# Tuning a minibinder against a phage TIGR02594 family protein

The target is a TIGR02594 family protein from an uncultured Caudovirales phage: MKPQQTHLPNTPELMIQVALGEVGYVEGPKDNETKYGAFTKHNFQPWCGSFLMWCAKKAGVTIPNVVSVIDGMEAFKQLDRLREKPRVGDLAFFNFTKGPIPQHVGLVVEVNQAGVITCVEGNTSSKNQANGGQVEKKPRPTLFVLAYGRPKYTKPATEKVASDANN

The starting design is a helical minibinder of 88 residues: DDDEDDENMTEDDREFQRRMKKFKNENLDENAKTVEGQIAVLTKLLMIYKEMKENPGDYSKEMFKIFFRFLKKILKVMKKFLEELAKQ

Computed backbone of the complex, before any changes:
Amino acid sequence: MKPQQTHLPNTPELMIQVALGEVGYVEGPKDNETKYGAFTKHNFQPWCGSFLMWCAKKAGVTIPNVVSVIDGMEAFKQLDRLREKPRVGDLAFFNFTKGPIPQHVGLVVEVNQAGVITCVEGNTSSKNQANGGQVEKKPRPTLFVLAYGRPKYTKPATEKVASDANN
Amino acid sequence: DDDEDDENMTEDDREFQRRMKKFKNENLDENAKTVEGQIAVLTKLLMIYKEMKENPGDYSKEMFKIFFRFLKKILKVMKKFLEELAKQ
């Protein structure tokens, strides 16, 4: 049995733990009605950015306001925090080839092999179309990522439990 | 063929074609000459297709046509590399 671990605030580990804990959340009962939108005061509208604002608050992570995906990516750019290659804990800004601007945002929780990342995302729906958007963990090809917004995480100084650098 | 322009293509379709062309060029280098590299390329192609198939309202019919055109080209090149590996 592995021991239970607590992650420090403002770390990719805690941000990811918070986001994974929300997997399975479904909007409703009204369209785009979520606790995440309520938190950001932008309820009843697309909520992929509000989800990440909520996660960041819970994890003690300072990020620009990403409720607007367009403004959020621009804010990361102005901070010189956009990157071309993925890292665990990044915010992936997606463009699904509809216009030149980002359309969706997710949290990178795993960099699988070259060209594939795994994200936790709000307001997405892979196979459950009847209930609207939800929080899902899903693989994504990097073909559709414009850029990675990299929060300025605090690097933990604490010694890890005897397991290798897993997580 | 990589730069094929169809009068039915929107600017979004042309951007998808540019991305598929870049994908092909980046993935058919020395890495695709190994079995491990080819598996990685096939995995990426599968993930691209799954995204498009599972979200069909986000992708035009022309984008699917473009995807399959590039898939066919990539498979042909990868087949050539496998034939060279089999000679070793």

The site consists of loops and neighboring strands. One target loop presents Asn95, Phe96, Thr97, Lys98 and Gly99, while Ala114, Gly115, Val116 and the stretch from Pro139 to Phe144 add a largely nonpolar surface. The binder meets them mainly with its first two helices and the loop after helix 2. All structures and binding effects described here come from computation, not from laboratory measurement.

## Asn27→Asp and Asp58→Asn

If Asn27→Asp and Asp58→Asn are made, binding is predicted to be better. Binder position 27, in helix 1, has no steady contact before or after. Loop residue 58 gives up its salt bridge with the target's Lys98 and now only grazes that region, while the binder's Lys44 gains packing on target Val116. The bridge seems dispensable, but neither substitution can be credited alone. This mutant becomes the running best.

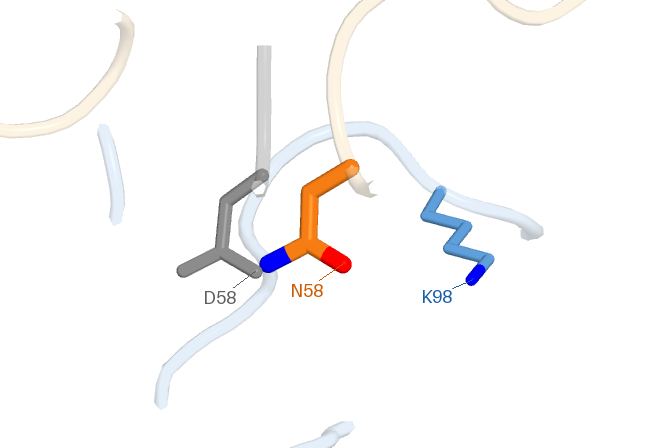
Asp58→Asn near Lys98, with the old side chain gray, the new one orange and target residues blue. Here and below, any dashes link polar atoms that lie close in one sampled model; a bond that most other predictions lack is treated as absent in the text.

## Thr43→Lys

The binder bearing Thr43→Lys is expected to engage the target about as tightly as the running best does. Neither side chain at this helix 2 position touches the target steadily, which may explain the tolerance. The running best is unchanged.

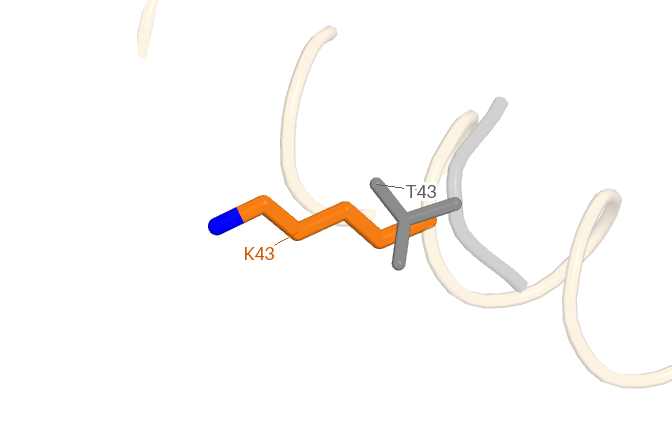
Thr43→Lys, with no target residue close enough to draw.

## Met63→Leu

Met63→Leu leaves the binder's predicted hold far looser, with no reliable bound structure. Met63 reaches from helix 3 to pack against the target's Thr97. Leucine is also hydrophobic, but shorter and branched, so it may not fit the same space. It is dropped.

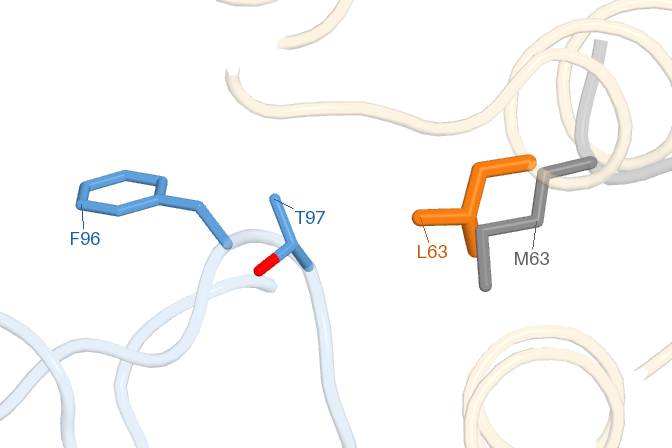
Met63→Leu beside target Phe96 and Thr97.

## Glu51→Asp

With Glu51→Asp, computed binding is far poorer, and the binder has no convincing placement. Glu51, in helix 2, lies against the target's Phe96 and Phe144 and forms a salt bridge with its Arg140. Aspartate keeps the charge but is one carbon shorter, suggesting that reach matters. Glu51 stays.

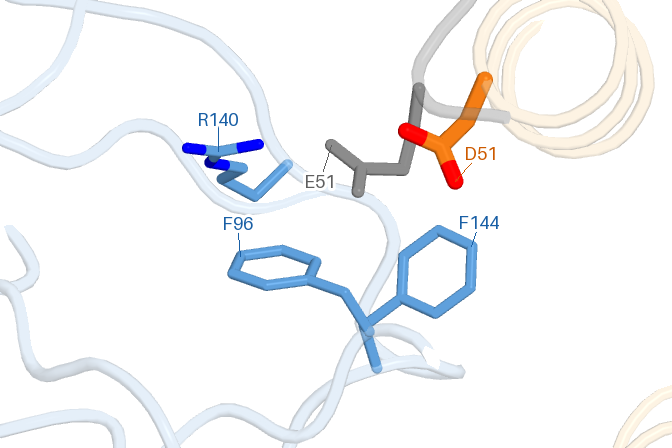
Glu51→Asp among target Phe96, Arg140 and Phe144.

## Gly57→Ser

The Gly57→Ser mutant is predicted to bind about as tightly as the running best. Both versions of this binder loop residue merely brush the target's Lys98, so the added hydroxyl seems to have little to do. It is not carried forward.

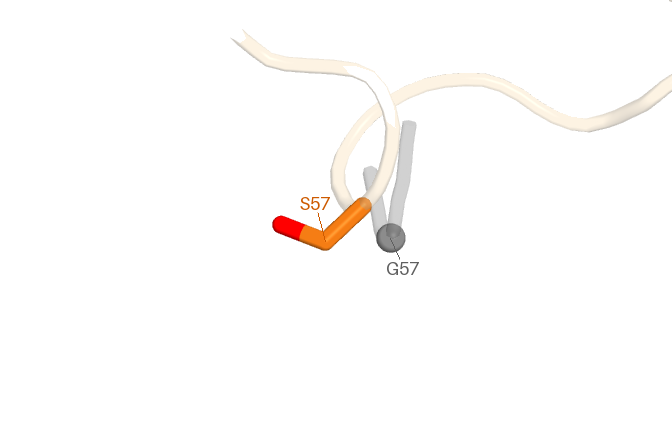
Gly57→Ser, with no target residue near enough to show.

## Phe16→Tyr, Met47→Gly and Tyr59→Leu

Together, Phe16→Tyr, Met47→Gly and Tyr59→Leu leave the modelled hold much looser, with no dependable pose. In the running best, Phe16 rests on the target's Thr97, Met47 covers its Val116 and Pro139 to Pro141, and Tyr59 meets its Phe96 and Phe144. Glycine removes a side chain and leucine a ring, both plausible costs, but the blame cannot be divided. All three are discarded.

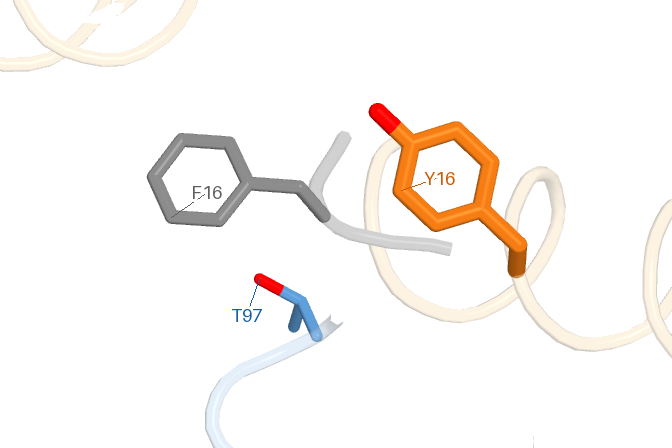
Phe16→Tyr near target Thr97, with the mutant laid onto the earlier design's pose.

## Phe16→Gln and Glu51→Trp

If Phe16→Gln and Glu51→Trp are made, binding is likely to be far poorer, and no trustworthy complex emerges. Glutamine puts a polar group where a ring packed on target Thr97, and tryptophan may crowd the target's Phe96 and Phe144. Either could be responsible, and neither is kept.

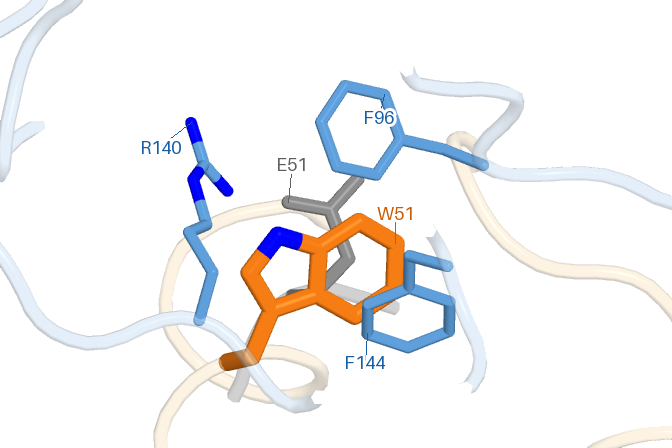
Glu51→Trp beside target Phe96, Arg140 and Phe144.

## Ile48→Thr

The binder bearing Ile48→Thr is predicted to engage the target more tightly than the running best does. This helix 2 residue trades the target's Pro141 for Leu143 while keeping Phe144. In helix 1, Phe16 gains packing on both Leu143 and Phe144, and Met20 on Leu143, although Lys44 loses its hydrogen bond to the target's Ala114 backbone. The smaller side chain may let helix 1 settle closer. This is the new running best.

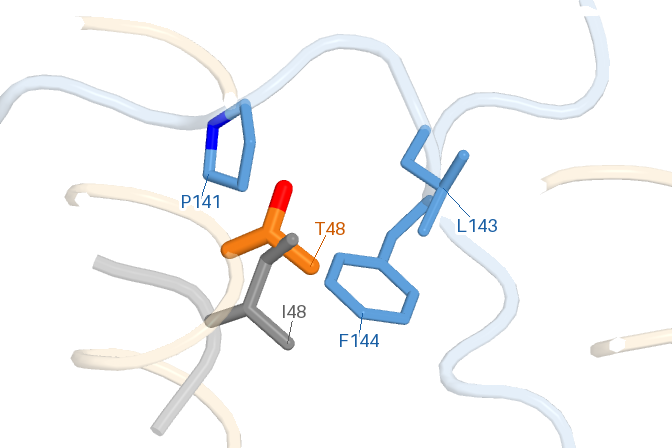
Ile48→Thr against target Pro141, Leu143 and Phe144.

## Asp29→Glu, Lys44→Ser and Thr48→Ile

Asp29→Glu, Lys44→Ser and Thr48→Ile leave the predicted hold far tighter. Binder position 29 has no steady contact either way. Where Lys44 lay on the target's Gly115 and Leu143, the compact Ser44 hydrogen-bonds to the Ala114 backbone. The restored Ile48 spans target Pro141, Leu143 and Phe144. Elsewhere, the binder's Asn31 gains a hydrogen bond to Gln113, and its Glu51 loses the Arg140 salt bridge.

Serine may suit this close approach to the target's backbone, though no mutant isolates it. All three substitutions enter the running best.

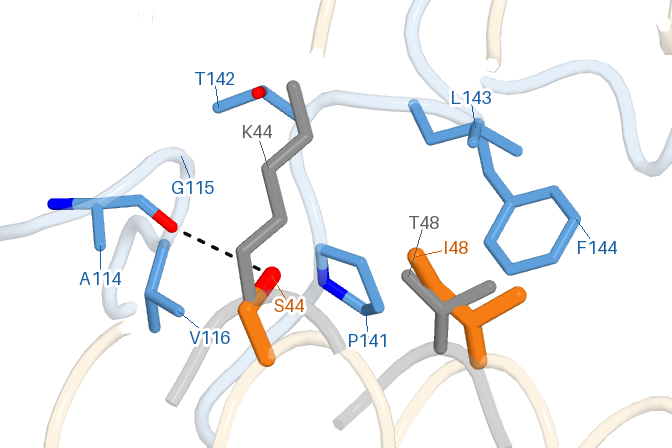
Lys44→Ser and Thr48→Ile facing target Ala114, Gly115, Pro141, Leu143 and Phe144.

## Glu15→Asp, Phe16→Leu and Met47→Ala

With Glu15→Asp, Phe16→Leu and Met47→Ala, binding is expected to be much poorer. The binder shifts, and its previously idle position 15 hydrogen-bonds to the target's Gly99 backbone as Asp12 loses that bond. Leu16 has no steady contact, and Ala47 keeps only a trace of methionine's packing, at target Pro139. Shrinking two hydrophobic side chains probably costs too much, and the set is dropped.

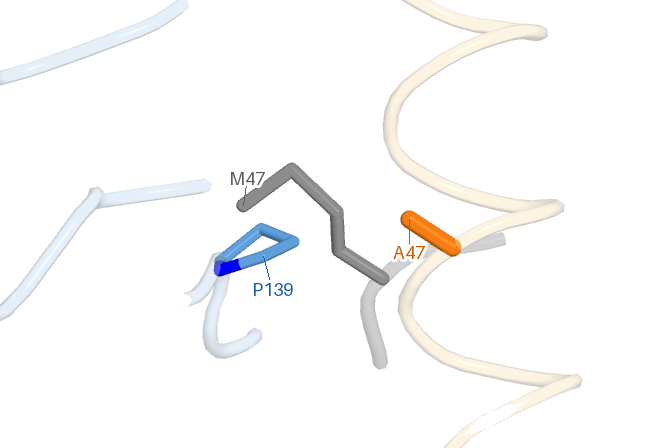
Met47→Ala near target Pro139, with the old binder laid onto the new pose.

## Arg19→Met

The Arg19→Met mutant is predicted to bind far less tightly than the running best. From helix 1, Arg19 hydrogen-bonds to the target's Asn95 side chain and to the backbones of Asn95 and Leu143, and packs on Thr97 and Leu143. Methionine keeps only the Leu143 packing. Its inability to donate hydrogen bonds is the likely cause, so arginine stays.

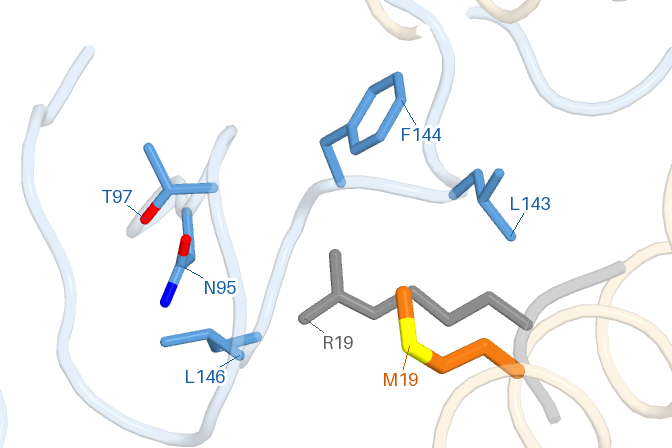
Arg19→Met near target Asn95, Thr97 and Leu143.

## Phe16→His

Phe16→His leaves the computed hold much looser, with no credible bound arrangement. Phe16 packs on the target's Thr97 and Leu143, a surface that may poorly suit histidine's smaller, more polar ring. Phenylalanine is retained.

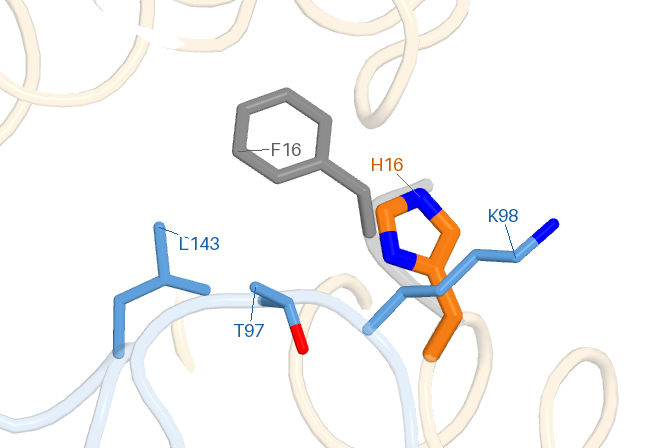
Phe16→His beside target Thr97, Lys98 and Leu143.

## Arg19→Ala and Tyr59→Trp

If Arg19→Ala and Tyr59→Trp are made, predicted binding is far poorer and the placement uncertain. Alanine cannot make arginine's hydrogen bonds, and tryptophan lacks the hydroxyl of Tyr59, which bonds to the target's Phe96 backbone. Given the methionine result, losing Arg19 might suffice, so this says little about Trp59. Neither is kept.

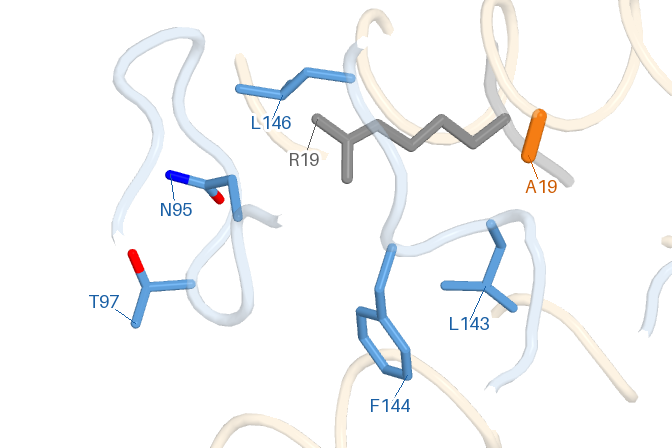
Arg19→Ala near target Asn95, Thr97 and Leu143.

## Asn31→Lys

The binder bearing Asn31→Lys is expected to engage the target far less tightly than the running best does. Asn31, in helix 1, hydrogen-bonds to the target's Gln113 and packs on its Ala114, whereas lysine hardly reaches either. A long, charged side chain may fit this edge poorly. Asn31 remains.

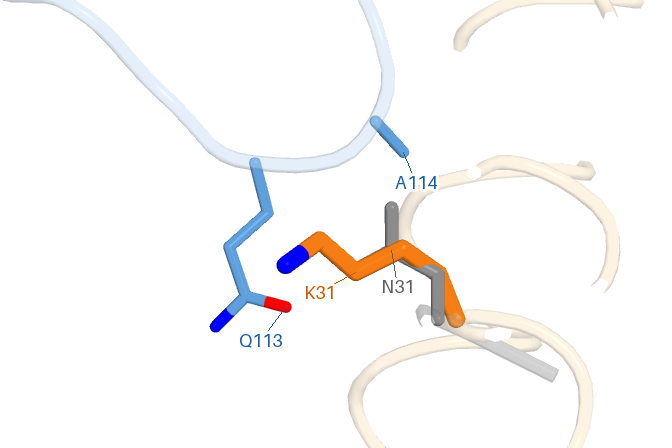
Asn31→Lys beside target Gln113 and Ala114.

## Phe16→Tyr

On its own, Phe16→Tyr leaves the predicted hold far looser. The binder shifts, and residue 16 leaves the target's Thr97 and Leu143 to pack on Lys98 and form a backbone hydrogen bond with it. The binder's Asp12 and Asn31 lose their hydrogen bonds to Gly99 and Gln113. The original seat seems not to accommodate an extra hydroxyl, and tyrosine is dropped.

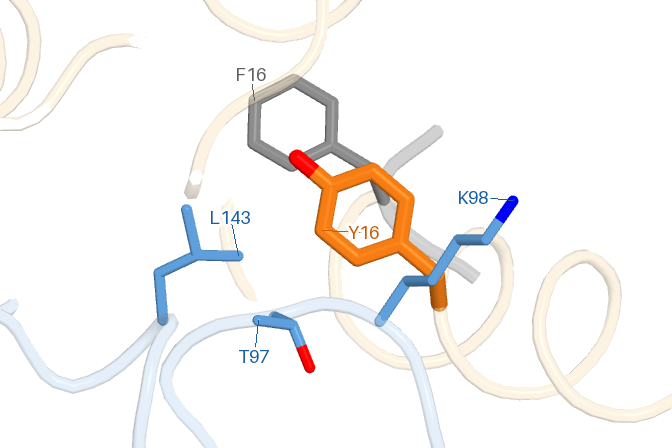
Phe16→Tyr near target Thr97, Lys98 and Leu143.

## Glu30→Pro

With Glu30→Pro, binding is predicted to be better. Binder position 30 makes no steady contact in either form, so its own contacts do not explain this. Proline restricts the backbone and may reposition helix 1, whose Phe23 now packs on the target's Gly115 and Leu143. Arg19 loses its bond to the Leu143 backbone and Asn31 its bond to Gln113, so neither bond appears essential. This mutant becomes the running best.

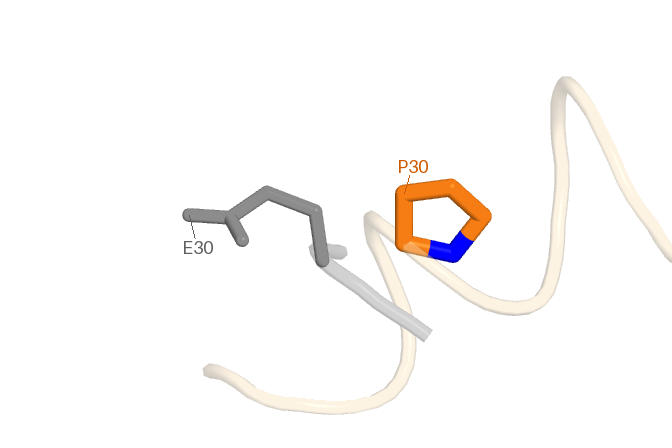
Glu30→Pro, with no target residue within drawing range.

## Ile48→Val and Glu51→Gln

The binder bearing Ile48→Val and Glu51→Gln is expected to bind about as tightly as the running best. Val48 still covers target Pro141, Leu143 and Phe144, and Gln51 still lies on Phe96 and Phe144. Glutamine has glutamate's length without its charge, supporting the idea that reach matters more here. The running best stands.

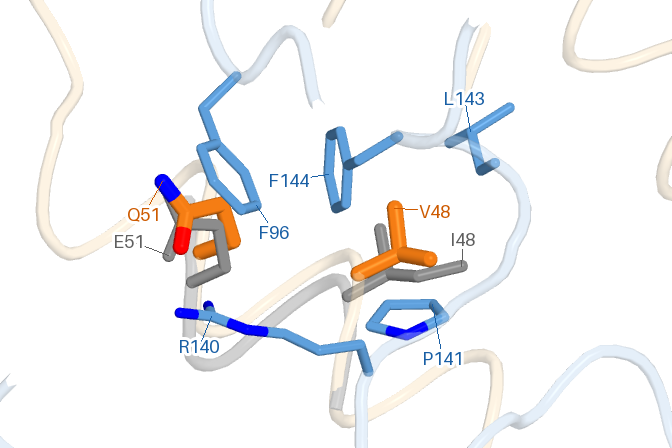
Ile48→Val and Glu51→Gln near target Phe96, Arg140, Pro141, Leu143 and Phe144.

## The final design

The best design overall carries Asn27→Asp, Asp29→Glu, Glu30→Pro, Lys44→Ser and Asp58→Asn, with position 48 back at isoleucine. It is predicted to bind far better than the start, through a confidently modelled interface.

Its sequence is: DDDEDDENMTEDDREFQRRMKKFKNEDLEPNAKTVEGQIAVLTSLLMIYKEMKENPGNYSKEMFKIFFRFLKKILKVMKKFLEELAKQ

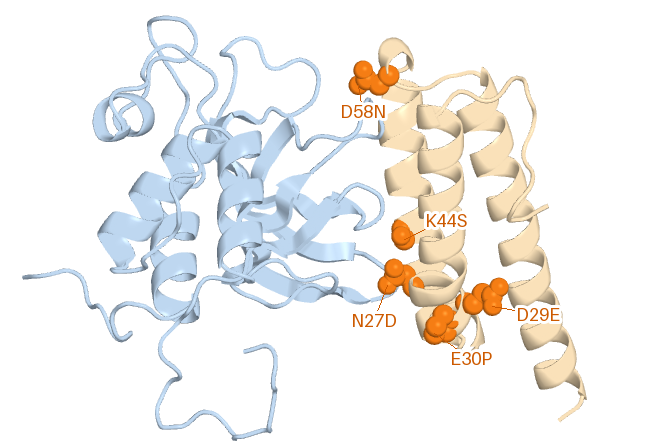
The final complex, with the target pale blue, the binder pale orange and side chains that differ from the start as orange spheres.

## What this target wants from a binder

The predictions favor nonpolar cover for the target's Phe96, Thr97, Pro141, Leu143 and Phe144. On the binder, that means phenylalanine at 16, methionine at 63 and a branched residue such as isoleucine at 48, where threonine and valine also serve in some designs. Position 51 appears to need the length of glutamate or glutamine. Met47 and Tyr59 look worth keeping, though they were changed only in combinations.

For polar contacts, the predictions favor Arg19 bonding to the target's Asn95, with Ser44 and Asn31 close to its Ala114. Proline is favored at binder position 30, while the salt bridges from positions 51 and 58 appear dispensable. The models argue against polar rings at 16, a nonpolar replacement for Arg19, lysine at 31, aspartate at 51 and leucine at 63.